The target was RelE, the toxin of an addiction module from Pasteurellaceae, and the sequence used may represent just one domain of it.

Target sequence: MYQVYSANKYIQEFIDKKVSDSDYQRLMDVLEFMPNTRPFWGVTRFKYIFLNGIFLLYEIDETNKLVVILGVKFNNERKTFNFTRTPTQIKTIQKWINS

Starting nanobody sequence: QVQLVESGGGLVQAGDSLRLSCAASGRTSSIFTMAWFRQAPGKEREFVAAIRLNPGSTYYADSVRGRFTISKDNAKNTVNLRMNSLKSEDTAIYYCAAHLYIDVDSPSDEDDYNYWGQGTQVTVSS

Computed backbone of the complex, before any changes:
Amino acid sequence: MYQVYSANKYIQEFIDKKVSDSDYQRLMDVLEFMPNTRPFWGVTRFKYIFLNGIFLLYEIDETNKLVVILGVKFNNERKTFNFTRTPTQIKTIQKWINS
Amino acid sequence: QVQLVESGGGLVQAGDSLRLSCAASGRTSSIFTMAWFRQAPGKEREFVAAIRLNPGSTYYADSVRGRFTISKDNAKNTVNLRMNSLKSEDTAIYYCAAHLYIDVDSPSDEDDYNYWGQGTQVTVSS
Repeated sequence: MYQVYSANKYIQEFIDKKVSDSDYQRLMDVLEFMPNTRPFWGVTRFKYIFLNGIFLLYEIDETNKLVVILGVKFNNERKTFNFTRTPTQIKTIQKWINS
Repeated sequence: QVQLVESGGGLVQAGDSLRLSCAASGRTSSIFTMAWFRQAPGKEREFVAAIRLNPGSTYYADSVRGRFTISKDNAKNTVNLRMNSLKSEDTAIYYCAAHLYIDVDSPSDEDDYNYWGQGTQVTVSS
């Protein structure tokens, strides 16, 4: 069973405000128990889920049994899914993993 | 959403001990940090203690280090604050707080907490 966290507050705010409890539970069932079964996003190391119009990008730290949600959006948005890892986000994830 | 409910506050004498509890409900499986803040009358809310629920790392304000202990009960989604050697300056409303994300600067920054309880009063008489 994997521990699942949002990378930052903006991702969590989207999940809190835009993701229903039933969709949240379905996403968490995959992320907590079967995150490795999902496809990679292009040639990146990130995996994704599409569920009920929600596009969710994540990565797995297998050593720590950790899933980090790196991005989330509605698929019906005109903009492509755009995730950029800032140095601060990367540093925080590394700090959490190493502490 | 996450709901937080504090309990265990009350009136005690200086030197006494008291244990606060914070029970979390709702979307609790993804809580990254739980913390205690406090607010005395006429003062700004201040950080008391925090715990990262996985792996269990703890953080304390200097004013309570050595006297207060934060701990978790993973089976019950509950965080406890054991307060020993209480002083009159510990009198405050104590708030439980939580956030579900990892990219934060400090566990002591109240702006990083997106869920808050209603608070429990602790009064320490001399």

Numbering is sequential along each chain and follows no antibody scheme. The site comprised the target's strand from Q3 to S6, the loop at A7 and N8, and a neighbouring, largely helical surface bearing Q12, D16, D21 and Y24. In the starting model, the binder's CDR3 made backbone hydrogen bonds with target S6 and A7, CDR1 reached D21 and Y24, and CDR2 met W96. All structures and outcomes described here were computed, and none was measured in the laboratory.

## Candidate 1: S30D + I102Y

Carrying S30D + I102Y, the binder was greatly impaired in predicted binding relative to the starting design, which remained the current lead. Binder S30 had hydrogen-bonded to the backbone of target V4, while I102 had nestled among target Y5, A7, V68, I93 and W96. The variant could not be placed reliably. Aspartate may have suited that backbone poorly, or tyrosine may have overfilled the hydrophobic patch.

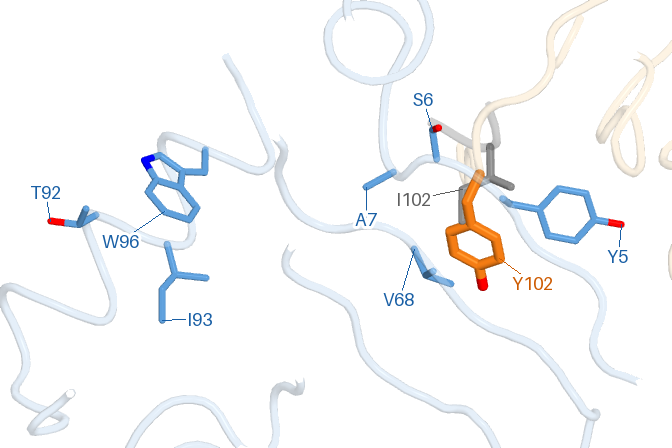
The I102Y swap, with the old side chain in gray, the new one in orange, and target residues including Y5, V68, I93 and W96 in blue. The close-ups each come from a single predicted structure, whose polar contacts are dashed; the text follows the consensus of the predictions, so the two can differ.

## Candidate 2: S29G + I102V

In the S29G + I102V variant, the binder's modelled hold on the target was stronger, and it became the current lead. Glycine gave up a hydrogen bond to target E32 and only grazed Y24 and M28. Valine kept the backbone bonds and the contacts with target Y5, A7 and I93, but lost V68 and W96. These losses did not explain the gain.

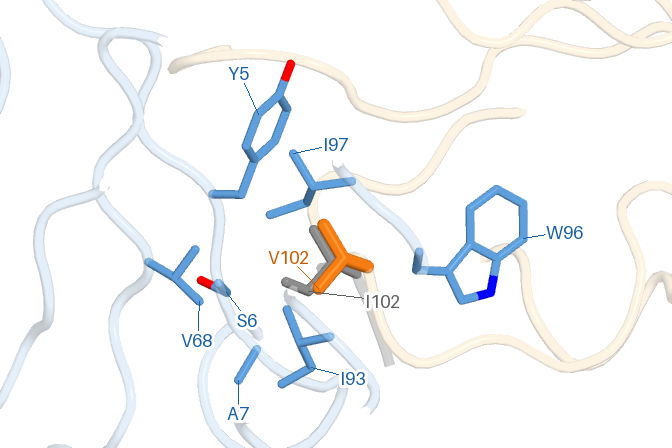
The I102V swap beside target Y5, A7, V68, I93 and W96.

## Candidate 3: F32Y + D103F

Against the current lead, F32Y + D103F was computed to be weaker and was set aside. Binder residue 32 kept target Y5 but lost W96. Binder residue 103 retained its backbone bond to target A7, while its packing moved from N8 to A7. Either change could have been responsible.

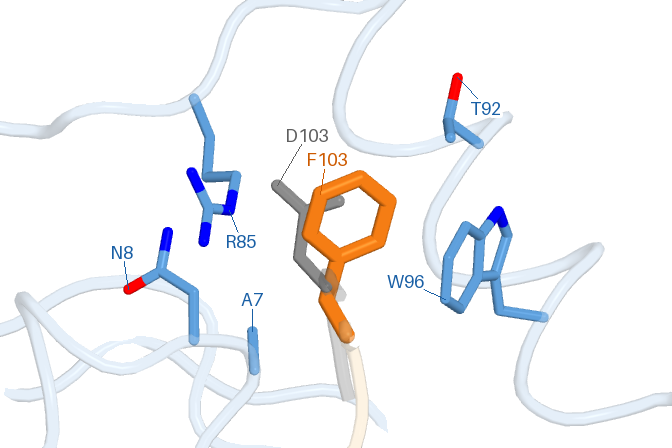
The D103F swap near target A7, N8, T92 and W96.

## Candidate 4: V102Y + D103I

The V102Y + D103I variant was dropped, being predicted to bind far worse. Both original residues had joined CDR3 to the target backbone around A7, and no dependable complex emerged after their replacement. This second setback with tyrosine at binder position 102 suggested limited room there, although neither candidate isolated it.

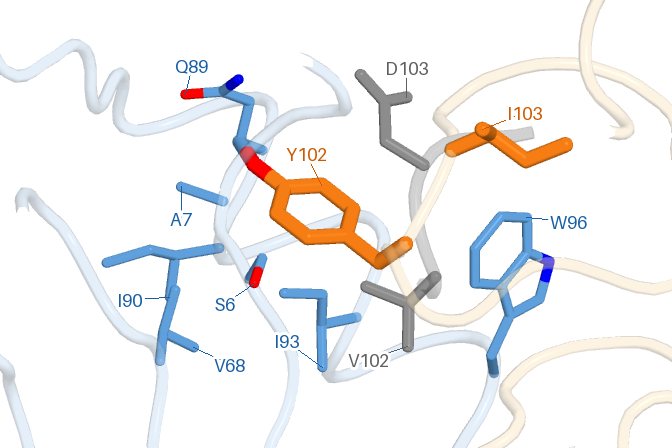
The V102Y + D103I swaps with target S6, A7, V68, I93 and W96.

## Candidate 5: R52Y + L100V

With R52Y + L100V, predicted binding fell far below that of the current lead. Binder R52 had rested on target W96, and L100 had touched Q12 while bonding to the backbone of S6. The variant's position was uncertain, leaving no new contacts to interpret. Valine, which branches close to the main chain, may have disturbed the backbone pairing.

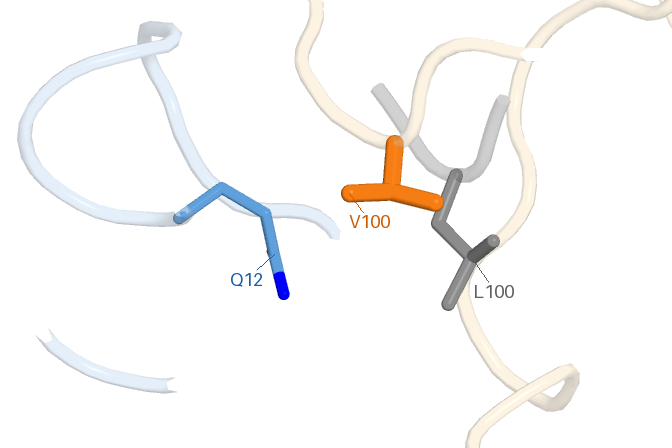
The L100V swap next to target Q12.

## Candidate 6: R27Y + G29W

In the R27Y + G29W variant, the computed hold was far weaker than the current lead's, with no convincing arrangement of the two chains. Binder R27 had formed a salt bridge with target D21 and hydrogen bonds to the backbone of I15, V19 and S20, a network that tyrosine cannot reproduce. Tryptophan may also have been too bulky near target Y24 and M28.

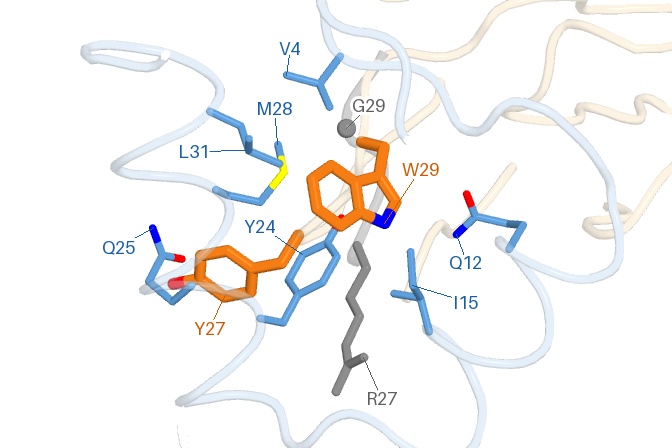
The R27Y + G29W swaps among target I15, Y24, Q25 and M28.

## Candidate 7: V102A + V104P

Compared with the current lead, V102A + V104P was predicted to be far weaker and gave no trustworthy complex. Alanine probably offered too little surface to target Y5, A7 and I93. Binder V104 had made no consistent contact, but proline could have distorted the loop.

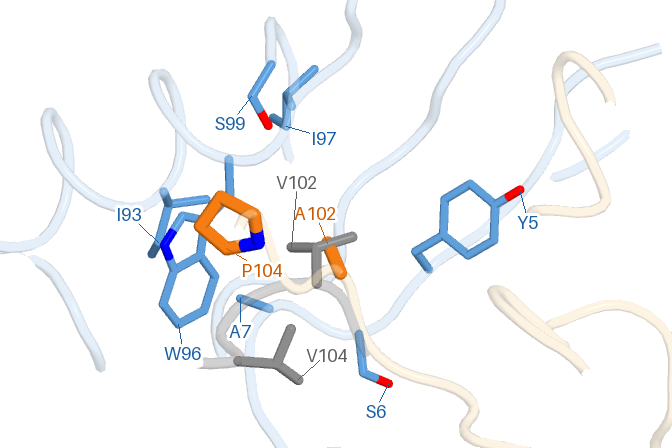
The V102A + V104P swaps near target Y5, A7, I93 and W96.

## Candidate 8: L100G + N114S

The L100G + N114S variant was kept as the current lead, being predicted to bind better. Glycine preserved the backbone bond to target S6 and exchanged leucine's packing against Q12 for a hydrogen bond from its own backbone. Serine also hydrogen-bonded to Q12, which asparagine had only brushed.

Elsewhere, binder S30 gained a hydrogen bond to target Y24, the backbone of binder D111 bonded to target K9, and binder Y115 settled against Q12. The smaller side chains may together have allowed a closer fit to the helix.

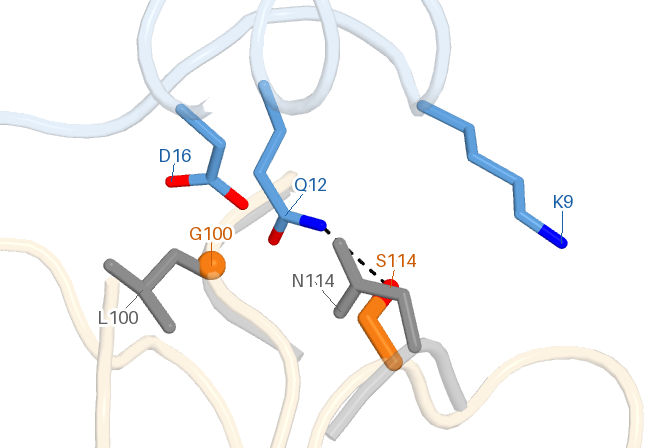
The L100G + N114S swaps with target K9, Q12 and D16.

## Candidate 9: R27T + F32I

Carrying R27T + F32I, the binder was severely impaired in modelled binding relative to the current lead. Threonine still touched target Y24 but lost arginine's salt bridge and hydrogen bonds, and binder S30 lost its bond to Y24. Binder I32 and V102 gained contact with target W96, and binder Q1 bonded to target D21, apparently too little to compensate.

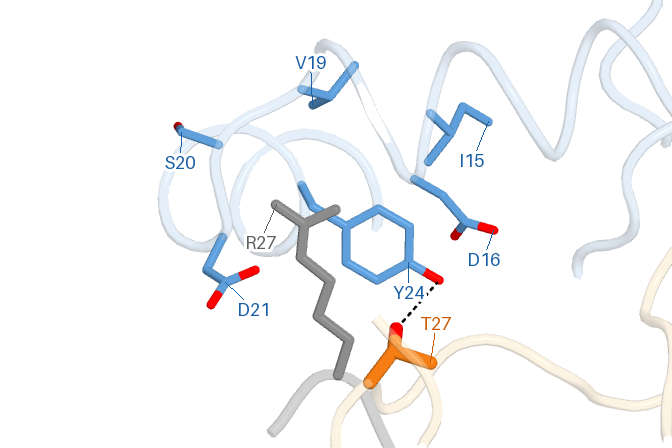
The R27T swap beside target I15, V19, S20, D21 and Y24.

## Candidate 10: I31F + Y101V

In the I31F + Y101V variant, the expected hold was far weaker than the current lead's. Binder residue 31 scarcely reached target Y5 in either form. Valine at 101 kept target N8, K9 and Q12 but lost S6, and binder D103 no longer lay against N8. The broad tyrosine ring may have supported this whole segment.

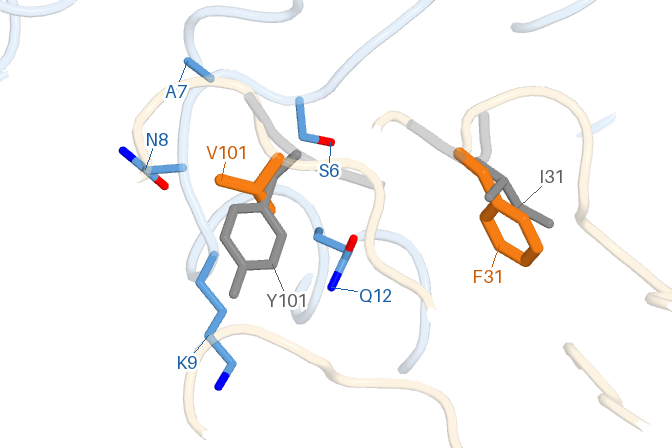
The Y101V + I31F swaps with target S6, N8, K9 and Q12.

## Candidate 11: N54T + D103F

Against the current lead, N54T + D103F was computed to be weaker. Threonine gained a hydrogen bond to target Y5, and phenylalanine traded N8 for packing against A7, Q89 and T92. Both candidates containing D103F had thus lost the N8 contact and fared worse, hinting that a small polar residue suited this spot.

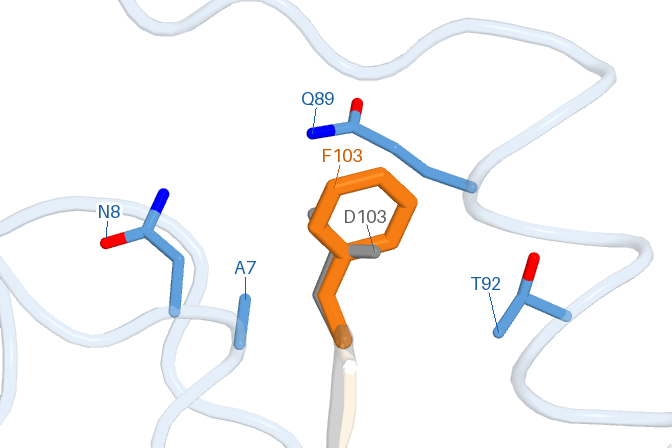
The D103F swap near target A7, N8, Q89 and T92, with the old binder superimposed on the new pose.

## Candidate 12: R27F + S114R

The R27F + S114R variant was discarded, with far worse predicted binding and no reliable placement. Phenylalanine lacked the charge and hydrogen-bond donors that binder R27 had presented around target D21. Arginine at 114 may also have been too long to replace serine's bond to target Q12.

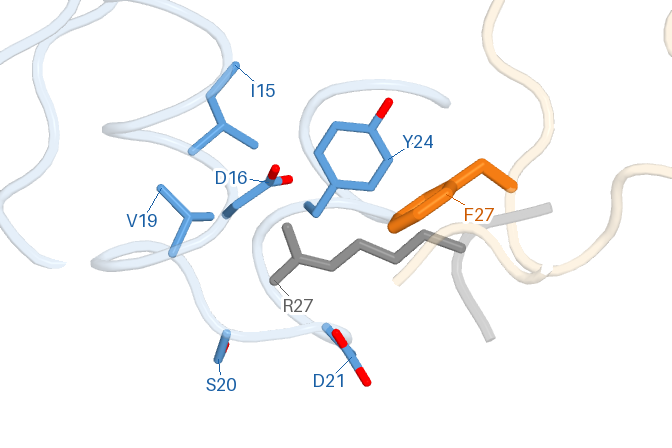
The R27F swap among target I15, V19, S20, D21 and Y24.

## Candidate 13: R27T + S30G

With R27T + S30G, computed binding was greatly impaired relative to the current lead. Threonine again retained only the contact with target Y24, while glycine lost serine's hydrogen bonds to target V4 and Y24. The loss of both polar attachments in CDR1 plausibly explained the decline.

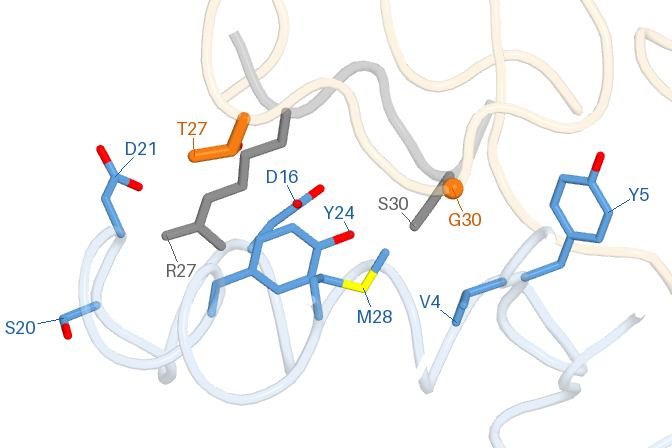
The R27T + S30G swaps near target V4, Y5, D21 and Y24.

## Candidate 14: Y101L + Y115L

In the Y101L + Y115L variant, the modelled hold was far weaker than the current lead's, and the binder's position was uncertain. Binder Y101 had covered target S6, N8, K9 and Q12, while Y115 had lain against Q12 and hydrogen-bonded to D16. Leucine, lacking both ring and hydroxyl, probably matched this polar surface poorly.

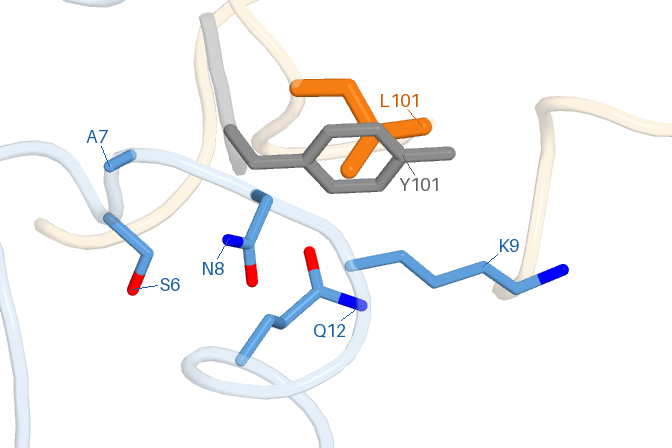
The Y101L swap with target S6, N8, K9 and Q12, the variant being superimposed on the earlier design's pose.

## Candidate 15: T28S + F32Y

Compared with the current lead, T28S + F32Y was predicted to be stronger and replaced it. Binder residue 28 made no persistent contact in either form, and either ring at 32 rested on target Y5, so the contacts left the gain unexplained. The result pointed towards D103F as the liability in candidate 3, although the background differed.

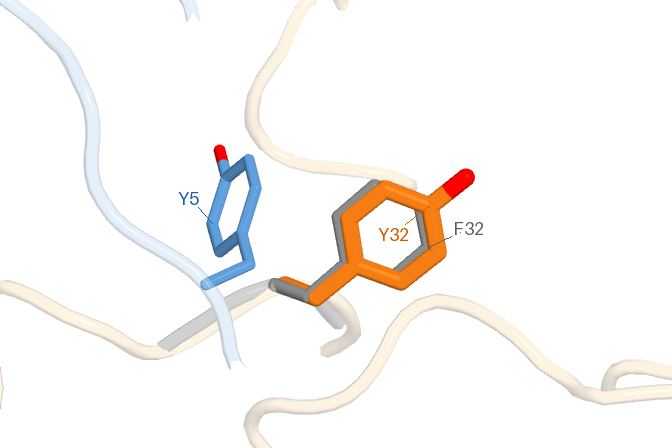
The F32Y swap beside target Y5.

## Candidate 16: G29L + Y115F

The G29L + Y115F variant was dropped, with far worse expected binding and no dependable complex. The backbone of binder G29 had bonded to target Q3, an approach that leucine may have obstructed. Phenylalanine at 115 lacked the hydroxyl suited to bonding with target D16.

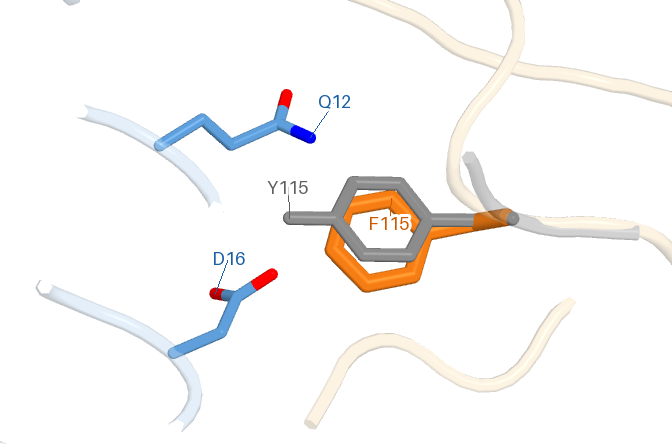
The Y115F swap near target Q12 and D16, with the variant overlaid on the earlier design's pose.

## Candidate 17: S57R + H99F

Carrying S57R + H99F, the binder was essentially unchanged in predicted binding, and the current lead stood. Arginine added only a glancing contact with target S99, and binder residue 99 merely skimmed target Q12 before and after. Both positions appeared peripheral.

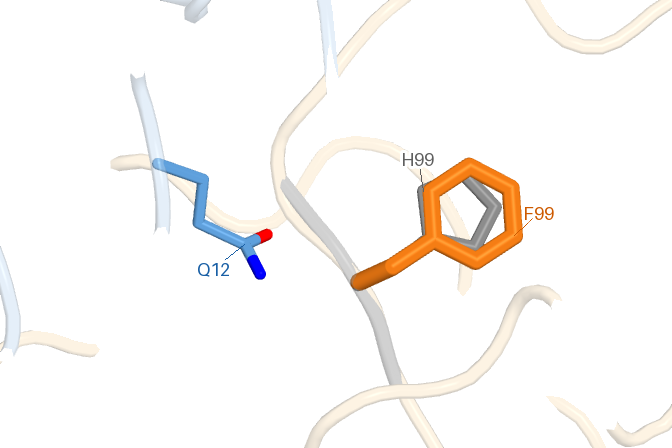
The H99F swap next to target Q12, with the old binder overlaid on the new pose.

## Candidate 18: H99F + D112A

In the H99F + D112A variant, the computed hold was about the same, and the current lead was retained. Phenylalanine again only grazed target Q12. Alanine lightly touched target K9 where aspartate had made no lasting contact, so little changed at the interface.

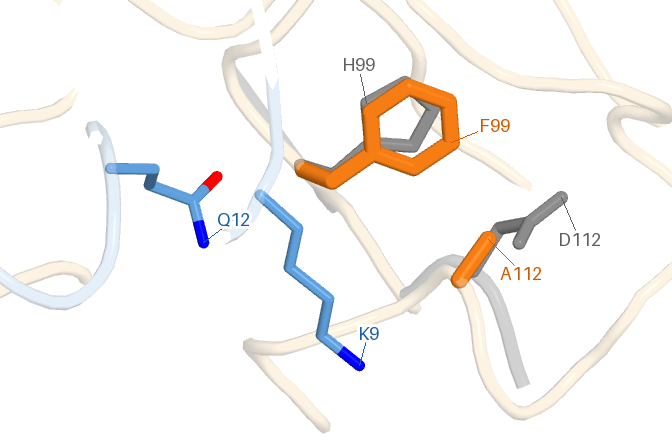
The H99F + D112A swaps with target K9 and Q12.

## The resulting design

The best design overall was candidate 15, which combined S29G + I102V, L100G + N114S and T28S + F32Y. It was predicted to bind far better than the starting nanobody, through a confidently modelled interface.

Final sequence: QVQLVESGGGLVQAGDSLRLSCAASGRSGSIYTMAWFRQAPGKEREFVAAIRLNPGSTYYADSVRGRFTISKDNAKNTVNLRMNSLKSEDTAIYYCAAHGYVDVDSPSDEDDYSYWGQGTQVTVSS

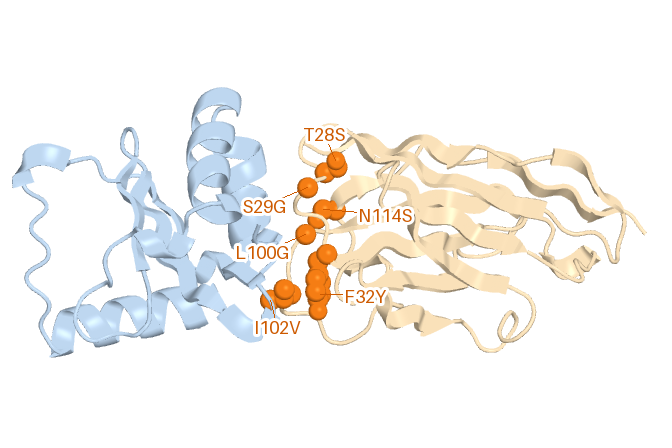
The final complex, with the target in pale blue, the binder in pale orange and the side chains that differ from the start as orange spheres.

Because swaps always came in pairs, preferences at single positions remained inferences. The predictions favored a CDR3 whose residues 100 to 103 paired with the backbone of target S6 and A7. This segment carried glycine at 100, a broad tyrosine ring at 101, a medium-sized aliphatic residue at 102 against target Y5 and A7, and aspartate at 103 beside N8. The hydroxyl-bearing binder residues S114 and Y115 suited target Q12 and D16.

In CDR1, the predictions favored arginine at 27 for target D21 and the nearby backbone, glycine at 29, serine at 30 for target V4 and Y24, and an aromatic ring at 32 against Y5. They disfavored designs that replaced binder R27, S30, Y101 or Y115, added bulk at 29, placed tyrosine or alanine at 102, or made 103 hydrophobic.